# Shaping a nanobody against UPF0235 protein COA94_00010

The target, UPF0235 protein COA94_00010 from a Rickettsiales bacterium: MPKIALKVKAGARQNSINGIIEIDNKPYLKLSIKSSPEKGKANKMIIDFLAKEWGMRKSDLTIISGKTSQYKILHIKEP

The starting nanobody: QVQLQESGGGLVQAGGSLRLSCAASGNTYYFLLMGWYRQAPGKEREFVAAIAGRGTTIYADSVKGRFTISRDNAKNTVYLQMNSLKPEDTAVYYCASLVDTYWGQGTQVTVSS

Predicted starting complex, target first:
């Protein structure tokens, strides 16, 4: 199933894509997210932000790993 | 499945320009975030540039202002325009999808002084 690894900084001034970092030969998409790291708020904002950036429905994006971690796995639903 | 085919590598003089192409085929969600990596002899593979399907671009600091990534969605092709090339840019350049992290076979770029 198609997945993207994310490294997320919560509590930022703006939502942004900040770059790519390699961790153990695996690329992570670096994000800044305005929301505080409180339960579920950052994860919802990540989905809202990336759905808009990629022109996808929010229901097509799910955080399947790392819900309370800065290191998350995003699943992309196949159309 | 995704298939990535790089082209456009070669030998070029320092200060010159070269344009790499990556033709992609397979499921369209692999094209959401496409990019280029490079690996010089004896060094680790390093990120060069990426582009999202709606055109947002990301560059490594070492290539900002010299390299431009672009895409042609009608052809499912990603390009890397490399200007002001330096001997330090010598490497095998790999096209990549950052969805599930697929790599192409690589194309050699050699910059002579």

The site spans the target's N-terminal residues, strands bearing Ile17, Ile20 and Ile76, and a helix end around Trp54. Numbering is sequential along each chain, not by an antibody scheme. All structures and effects here are model predictions, unverified by experiment. Each mutant makes one change to the binder's running best, initially the starting nanobody.

## CDR2 beside the helix

Q: With tyrosine in place of Thr56, does predicted binding go down?

A: Yes, it does. Thr56 hydrogen-bonds to the target's Glu53. Tyrosine gives that up to lie against the target's Ile17 and bond to its backbone, apparently a poor exchange.

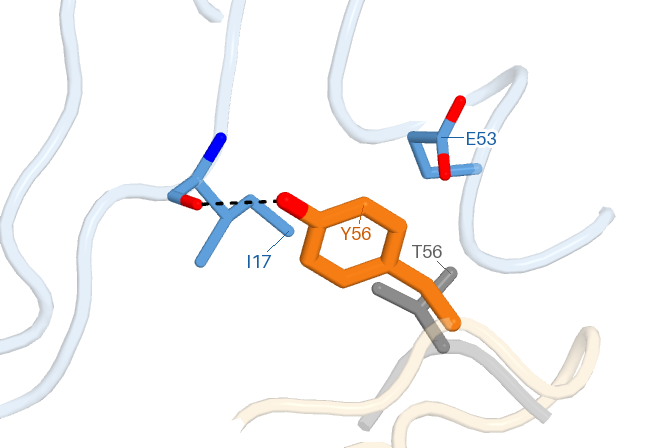
Tyrosine in place of Thr56 near the target's Ile17 and Glu53, with the old side chain gray, the new one orange and target residues blue. Dashes in these pictures mark polar contacts in a single prediction; the text counts only contacts that most of the models share.

Q: Would lysine in place of Arg54 hurt the binder's grip?

A: No, predicted binding holds steady. Both long, positive side chains rest on the target's Glu53 and Trp54, and lysine also touches Gly55. They seem interchangeable here, and arginine stays.

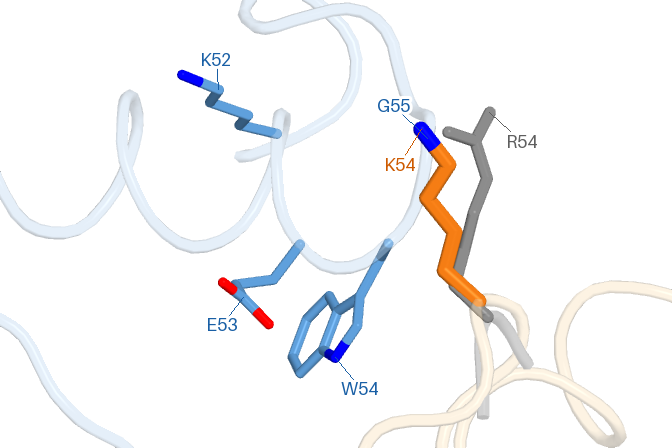
Lysine in place of Arg54, with the target's Lys52, Glu53, Trp54 and Gly55.

## The nonpolar contacts of CDR1 and CDR3

Q: Can the mutant with isoleucine in place of Tyr29 out-bind the running best?

A: Yes, it is predicted to, and it becomes the running best. Tyrosine lies against the target's Pro2 and Glu78, hydrogen-bonding to the latter. Isoleucine keeps Pro2 and trades Glu78 for Ile76, while the binder's Tyr30 now reaches Pro2 and its Leu32 reaches Trp54. A compact hydrocarbon side chain probably lets CDR1 settle closer.

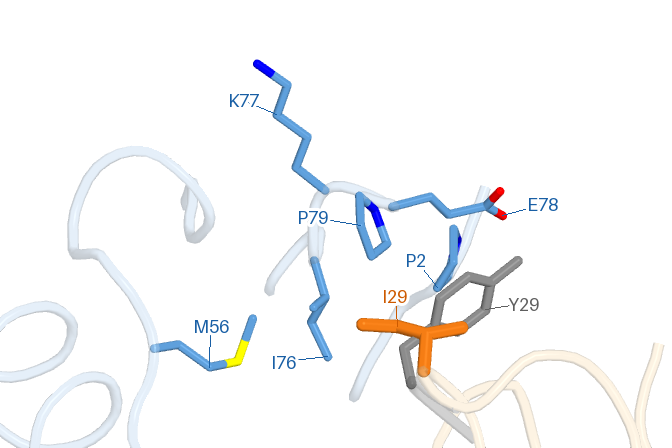
Isoleucine in place of Tyr29, with the target's Pro2, Ile76 and Glu78.

Q: Assume glycine in place of Leu98. Is binding predicted to drop?

A: Yes, sharply. This CDR3 leucine rests on the target's Ile20. Glycine has no side chain to cover that surface and may loosen the loop, but the mutant cannot be placed reliably on the target, so its contacts are unknown.

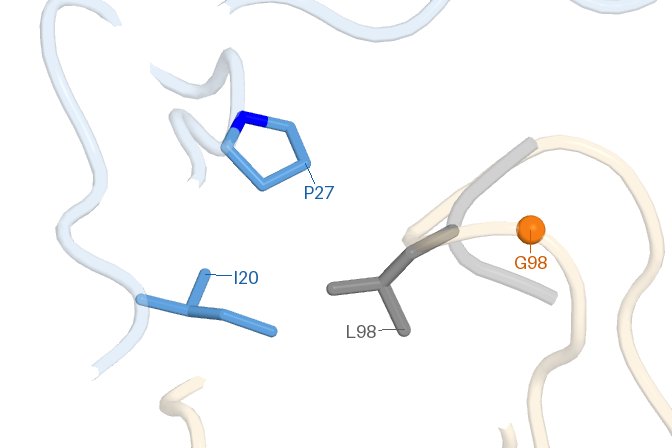
Glycine in place of Leu98, with the target's Ile20 and Pro27.

Q: What verdict would you give phenylalanine in place of Ile29?

A: Strongly unfavourable, as predicted binding falls far. Like the original tyrosine, the ring touches the target's Pro2 and Glu78 but misses Ile76, and it has no hydroxyl for a hydrogen bond. The binder's Ile58 also loses the target's Ile20. Shape seems to matter here as well as hydrophobicity.

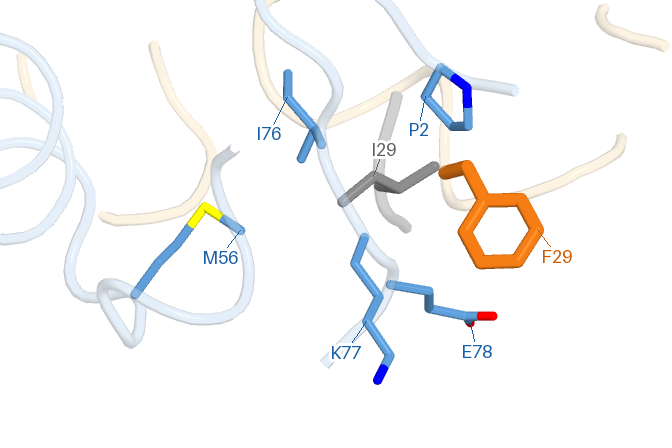
Phenylalanine in place of Ile29, with the target's Pro2, Ile76 and Glu78.

Q: How does asparagine in place of Leu32 compare with the running best in affinity?

A: It is predicted to fall far short. Leucine nestles among the target's Trp54, Met56 and Ile76, whereas asparagine only grazes the last two. A polar amide is probably a poor partner for this oily patch.

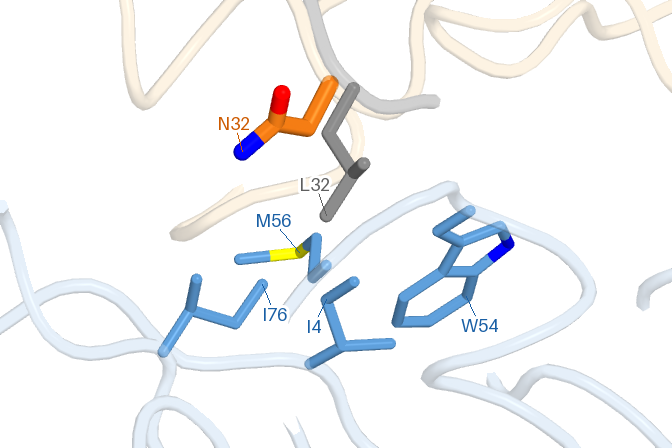
Asparagine in place of Leu32, with the target's Trp54, Met56 and Ile76.

Q: With phenylalanine in place of Leu32, does binding go down?

A: Yes, in the model it does. The ring keeps the target's Trp54 and Met56 but loses Ile76. Elsewhere, the binder's Tyr37 loses its hydrogen bond to Glu22 and its Ile58 leaves Ile20, suggesting that the extra bulk shifts the whole nanobody.

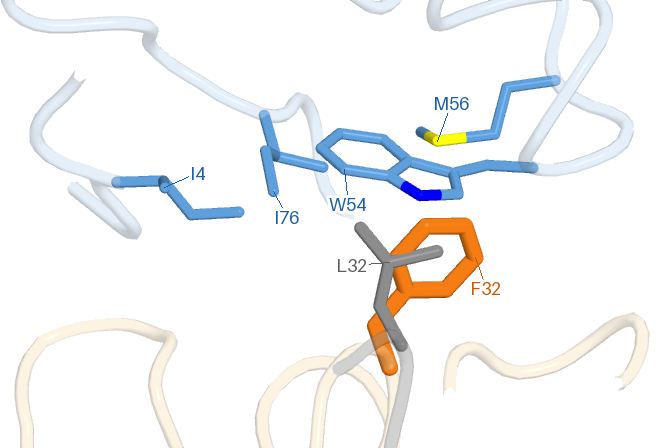
Phenylalanine in place of Leu32, with the target's Trp54, Met56 and Ile76.

## The edge of CDR1 and the span of CDR2

Q: Would aspartate in place of Asn27 weaken the binder's hold?

A: No, predicted binding stays about level. Asn27 only brushes the target's Glu78. Aspartate brings a like charge close to it, and the binder's Tyr30 loses Pro2, yet little cost shows, perhaps because water screens the charges at this edge. Asparagine stays.

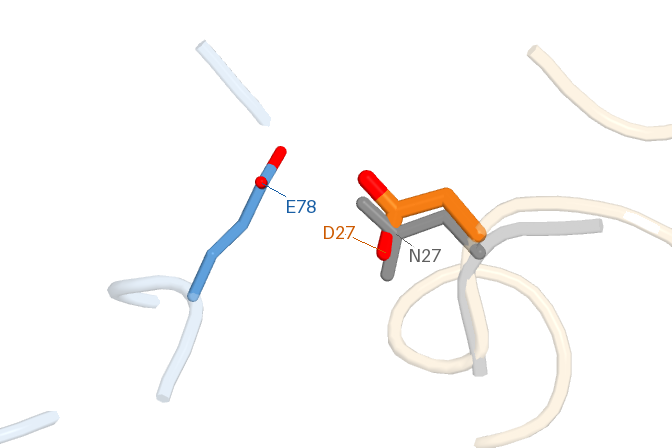
Aspartate in place of Asn27, with the target's Glu78.

Q: Can phenylalanine in place of Ile58 beat the running best?

A: No, its predicted binding falls short. Isoleucine spans the target's Ile17, Gly19 and Ile20, while the ring misses Ile20. The binder's Thr56 also loses its bond to Glu53, and its Tyr30 leaves Pro2. A branched side chain appears to fit this strand better.

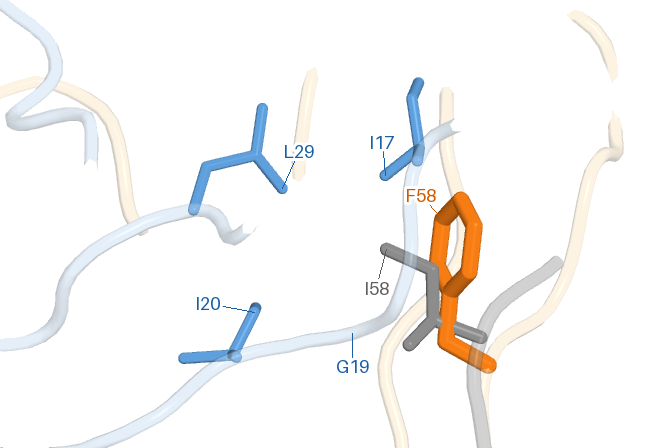
Phenylalanine in place of Ile58, with the target's Ile17, Gly19 and Ile20.

Q: Assume methionine in place of Ala52. Is binding predicted to drop?

A: No, it is predicted to rise, and the change is carried forward. Alanine scarcely reaches the target's Trp54, but long, flexible methionine lies against Ile17, Glu53 and Trp54, probably filling a gap. The binder's Leu32 also gains a hydrogen bond to Trp54 through its backbone, and its Leu33 meets Ile4.

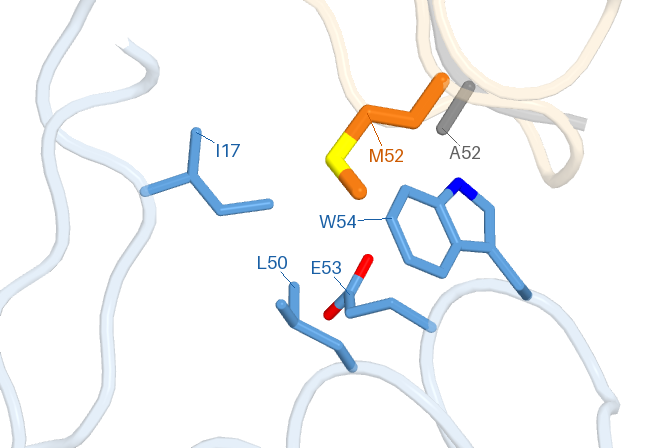
Methionine in place of Ala52, with the target's Ile17, Glu53 and Trp54.

Q: What verdict would you give leucine in place of Ile29?

A: Neutral, with predicted binding about flat. Isoleucine by now touches the target's Pro2, Ile76 and Glu78, and leucine does the same, although the binder's Val99 loses Ile76. Either aliphatic shape seems acceptable, and isoleucine stays.

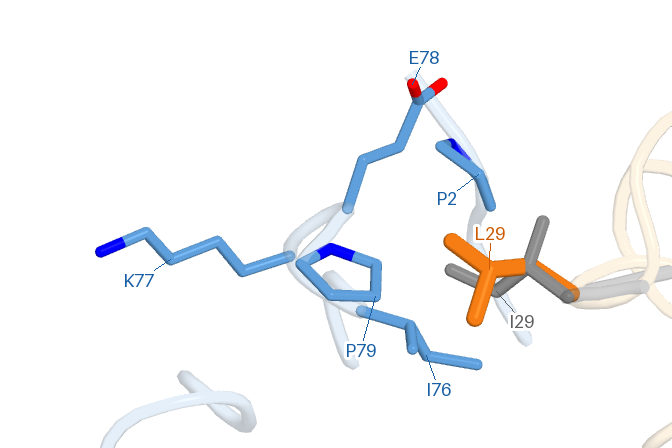
Leucine in place of Ile29, with the target's Pro2, Ile76 and Glu78.

Q: How does asparagine in place of Gly53 compare with the running best in affinity?

A: It is predicted to outperform it, and becomes the running best. Glycine hardly meets the target's Trp54, while asparagine rests on it and hydrogen-bonds to its backbone. The amide probably supplies a partner for an exposed backbone group at the helix end. The binder's Met52 meanwhile trades the target's Glu53 for the target's Leu29.

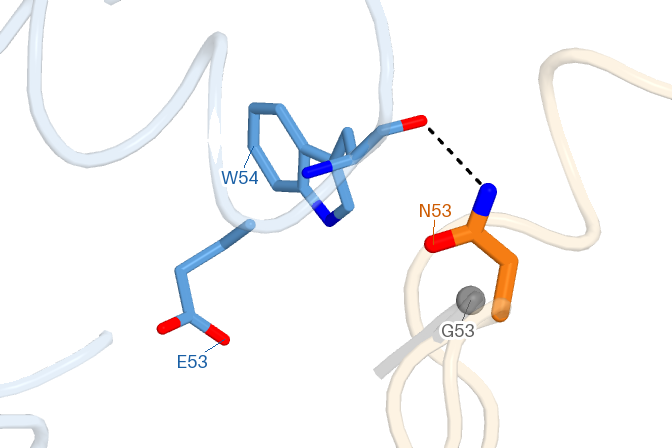
Asparagine in place of Gly53, with the target's Glu53 and Trp54.

## CDR1 and CDR3 on either side of the site

Q: With histidine in place of Asn27, does predicted binding go down?

A: No, it stays about level. Asn27 now hydrogen-bonds to the target's Glu78, whereas histidine merely skims Pro79, and the binder's Leu98 loses Ile20. As with aspartate, this suggests that position 27 contributes little. Asparagine is kept.

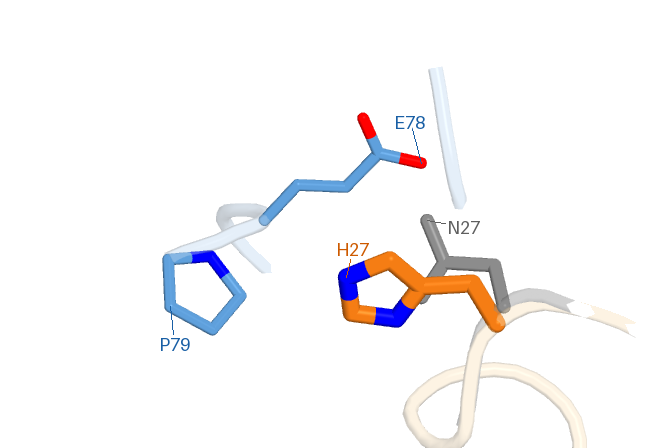
Histidine in place of Asn27, with the target's Glu78 and Pro79.

Q: Would phenylalanine in place of Leu98 hurt the binder's grip?

A: No, binding is expected to hold steady. Both side chains cover the target's Ile20 and Pro27, though the binder's Met52 loses the target's Leu29. There seems to be room for a ring but no reward, so leucine stays.

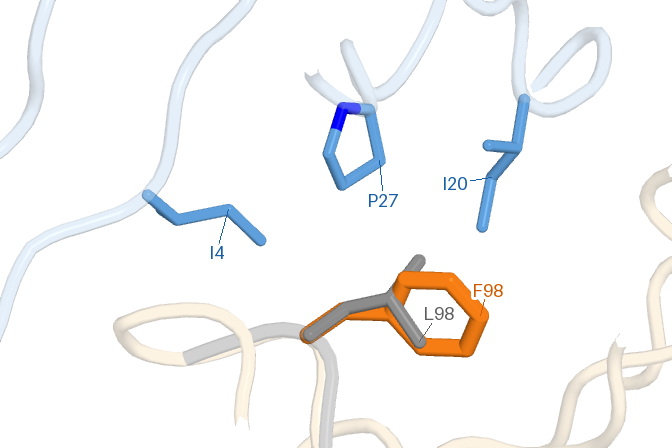
Phenylalanine in place of Leu98, with the target's Ile20 and Pro27.

Q: With Met52 and Asn53 now in the binder, can asparagine in place of Leu32 out-bind the running best?

A: No, it is predicted to fall short, though less severely than before. Asparagine keeps the backbone hydrogen bond and the contact with the target's Trp54, but loses Met56 and Ile76. The added CDR2 contacts may cushion the loss.

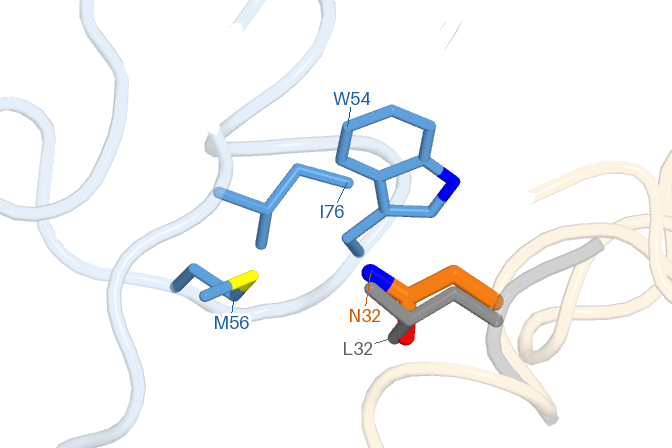
Asparagine in place of Leu32, with the target's Trp54, Met56 and Ile76.

Q: Assume glycine in place of Leu98 in this same design. Is binding predicted to drop?

A: Yes, although less steeply than earlier. Glycine gives up the target's Ile20 and Pro27 and only grazes Lys3. The binder's Tyr37 picks up Pro27 but loses its hydrogen bond to Glu22. Position 98 again appears to need a substantial nonpolar side chain.

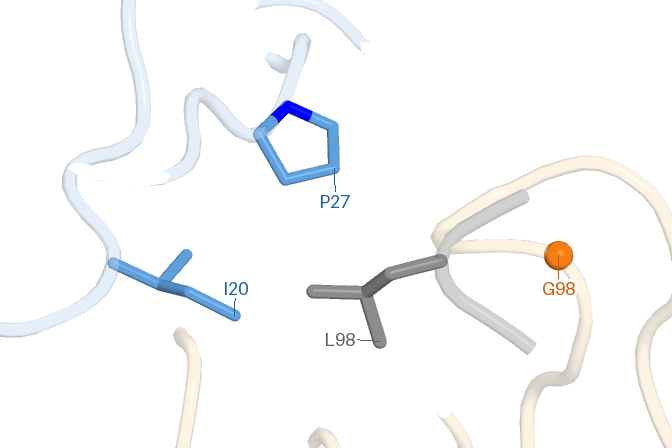
Glycine in place of Leu98, with the target's Ile20 and Pro27.

## The whole interface

The best design overall has isoleucine in place of Tyr29, methionine in place of Ala52 and asparagine in place of Gly53. It is predicted to bind far better than the starting nanobody, with a confidently modelled interface.

Its sequence: QVQLQESGGGLVQAGGSLRLSCAASGNTIYFLLMGWYRQAPGKEREFVAAIMNRGTTIYADSVKGRFTISRDNAKNTVYLQMNSLKPEDTAVYYCASLVDTYWGQGTQVTVSS

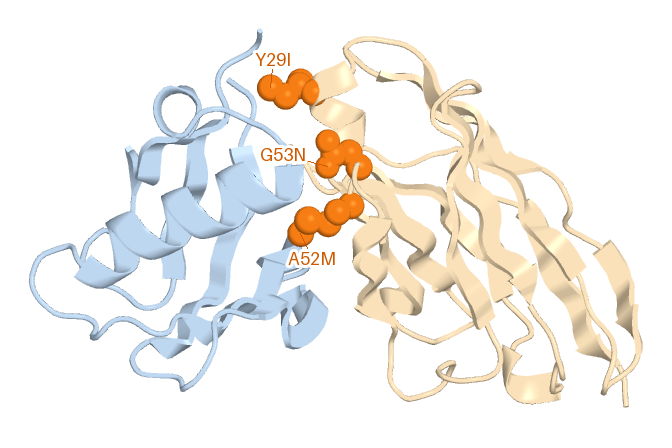
The whole final complex, with the target pale blue, the binder pale orange and the side chains that differ from the start as orange spheres.

The predictions favor well-fitted nonpolar side chains over the target's hydrophobic patches. In CDR1, that means isoleucine or leucine at 29, against the target's Pro2 and Ile76, and leucine at 32, against its Trp54, Met56 and Ile76. In CDR2, they favor methionine at 52, between the target's Ile17 and Trp54, and isoleucine at 58, along its Ile17, Gly19 and Ile20. In CDR3, leucine or phenylalanine at 98 covers the target's Ile20 and Pro27.

Near the helix end, they favor small polar side chains: asparagine at 53 for the backbone of the target's Trp54, and threonine at 56 for its Glu53. Binder position 54 accepts arginine or lysine, and 27 tolerates asparagine, aspartate or histidine. The binder's Tyr37 and Asp100 also hydrogen-bond to the target's Glu22 and Lys3 respectively, but neither was varied.

The predictions argue against aromatic rings at binder positions 29, 32, 56 and 58, a polar amide at 32, and glycine at 98.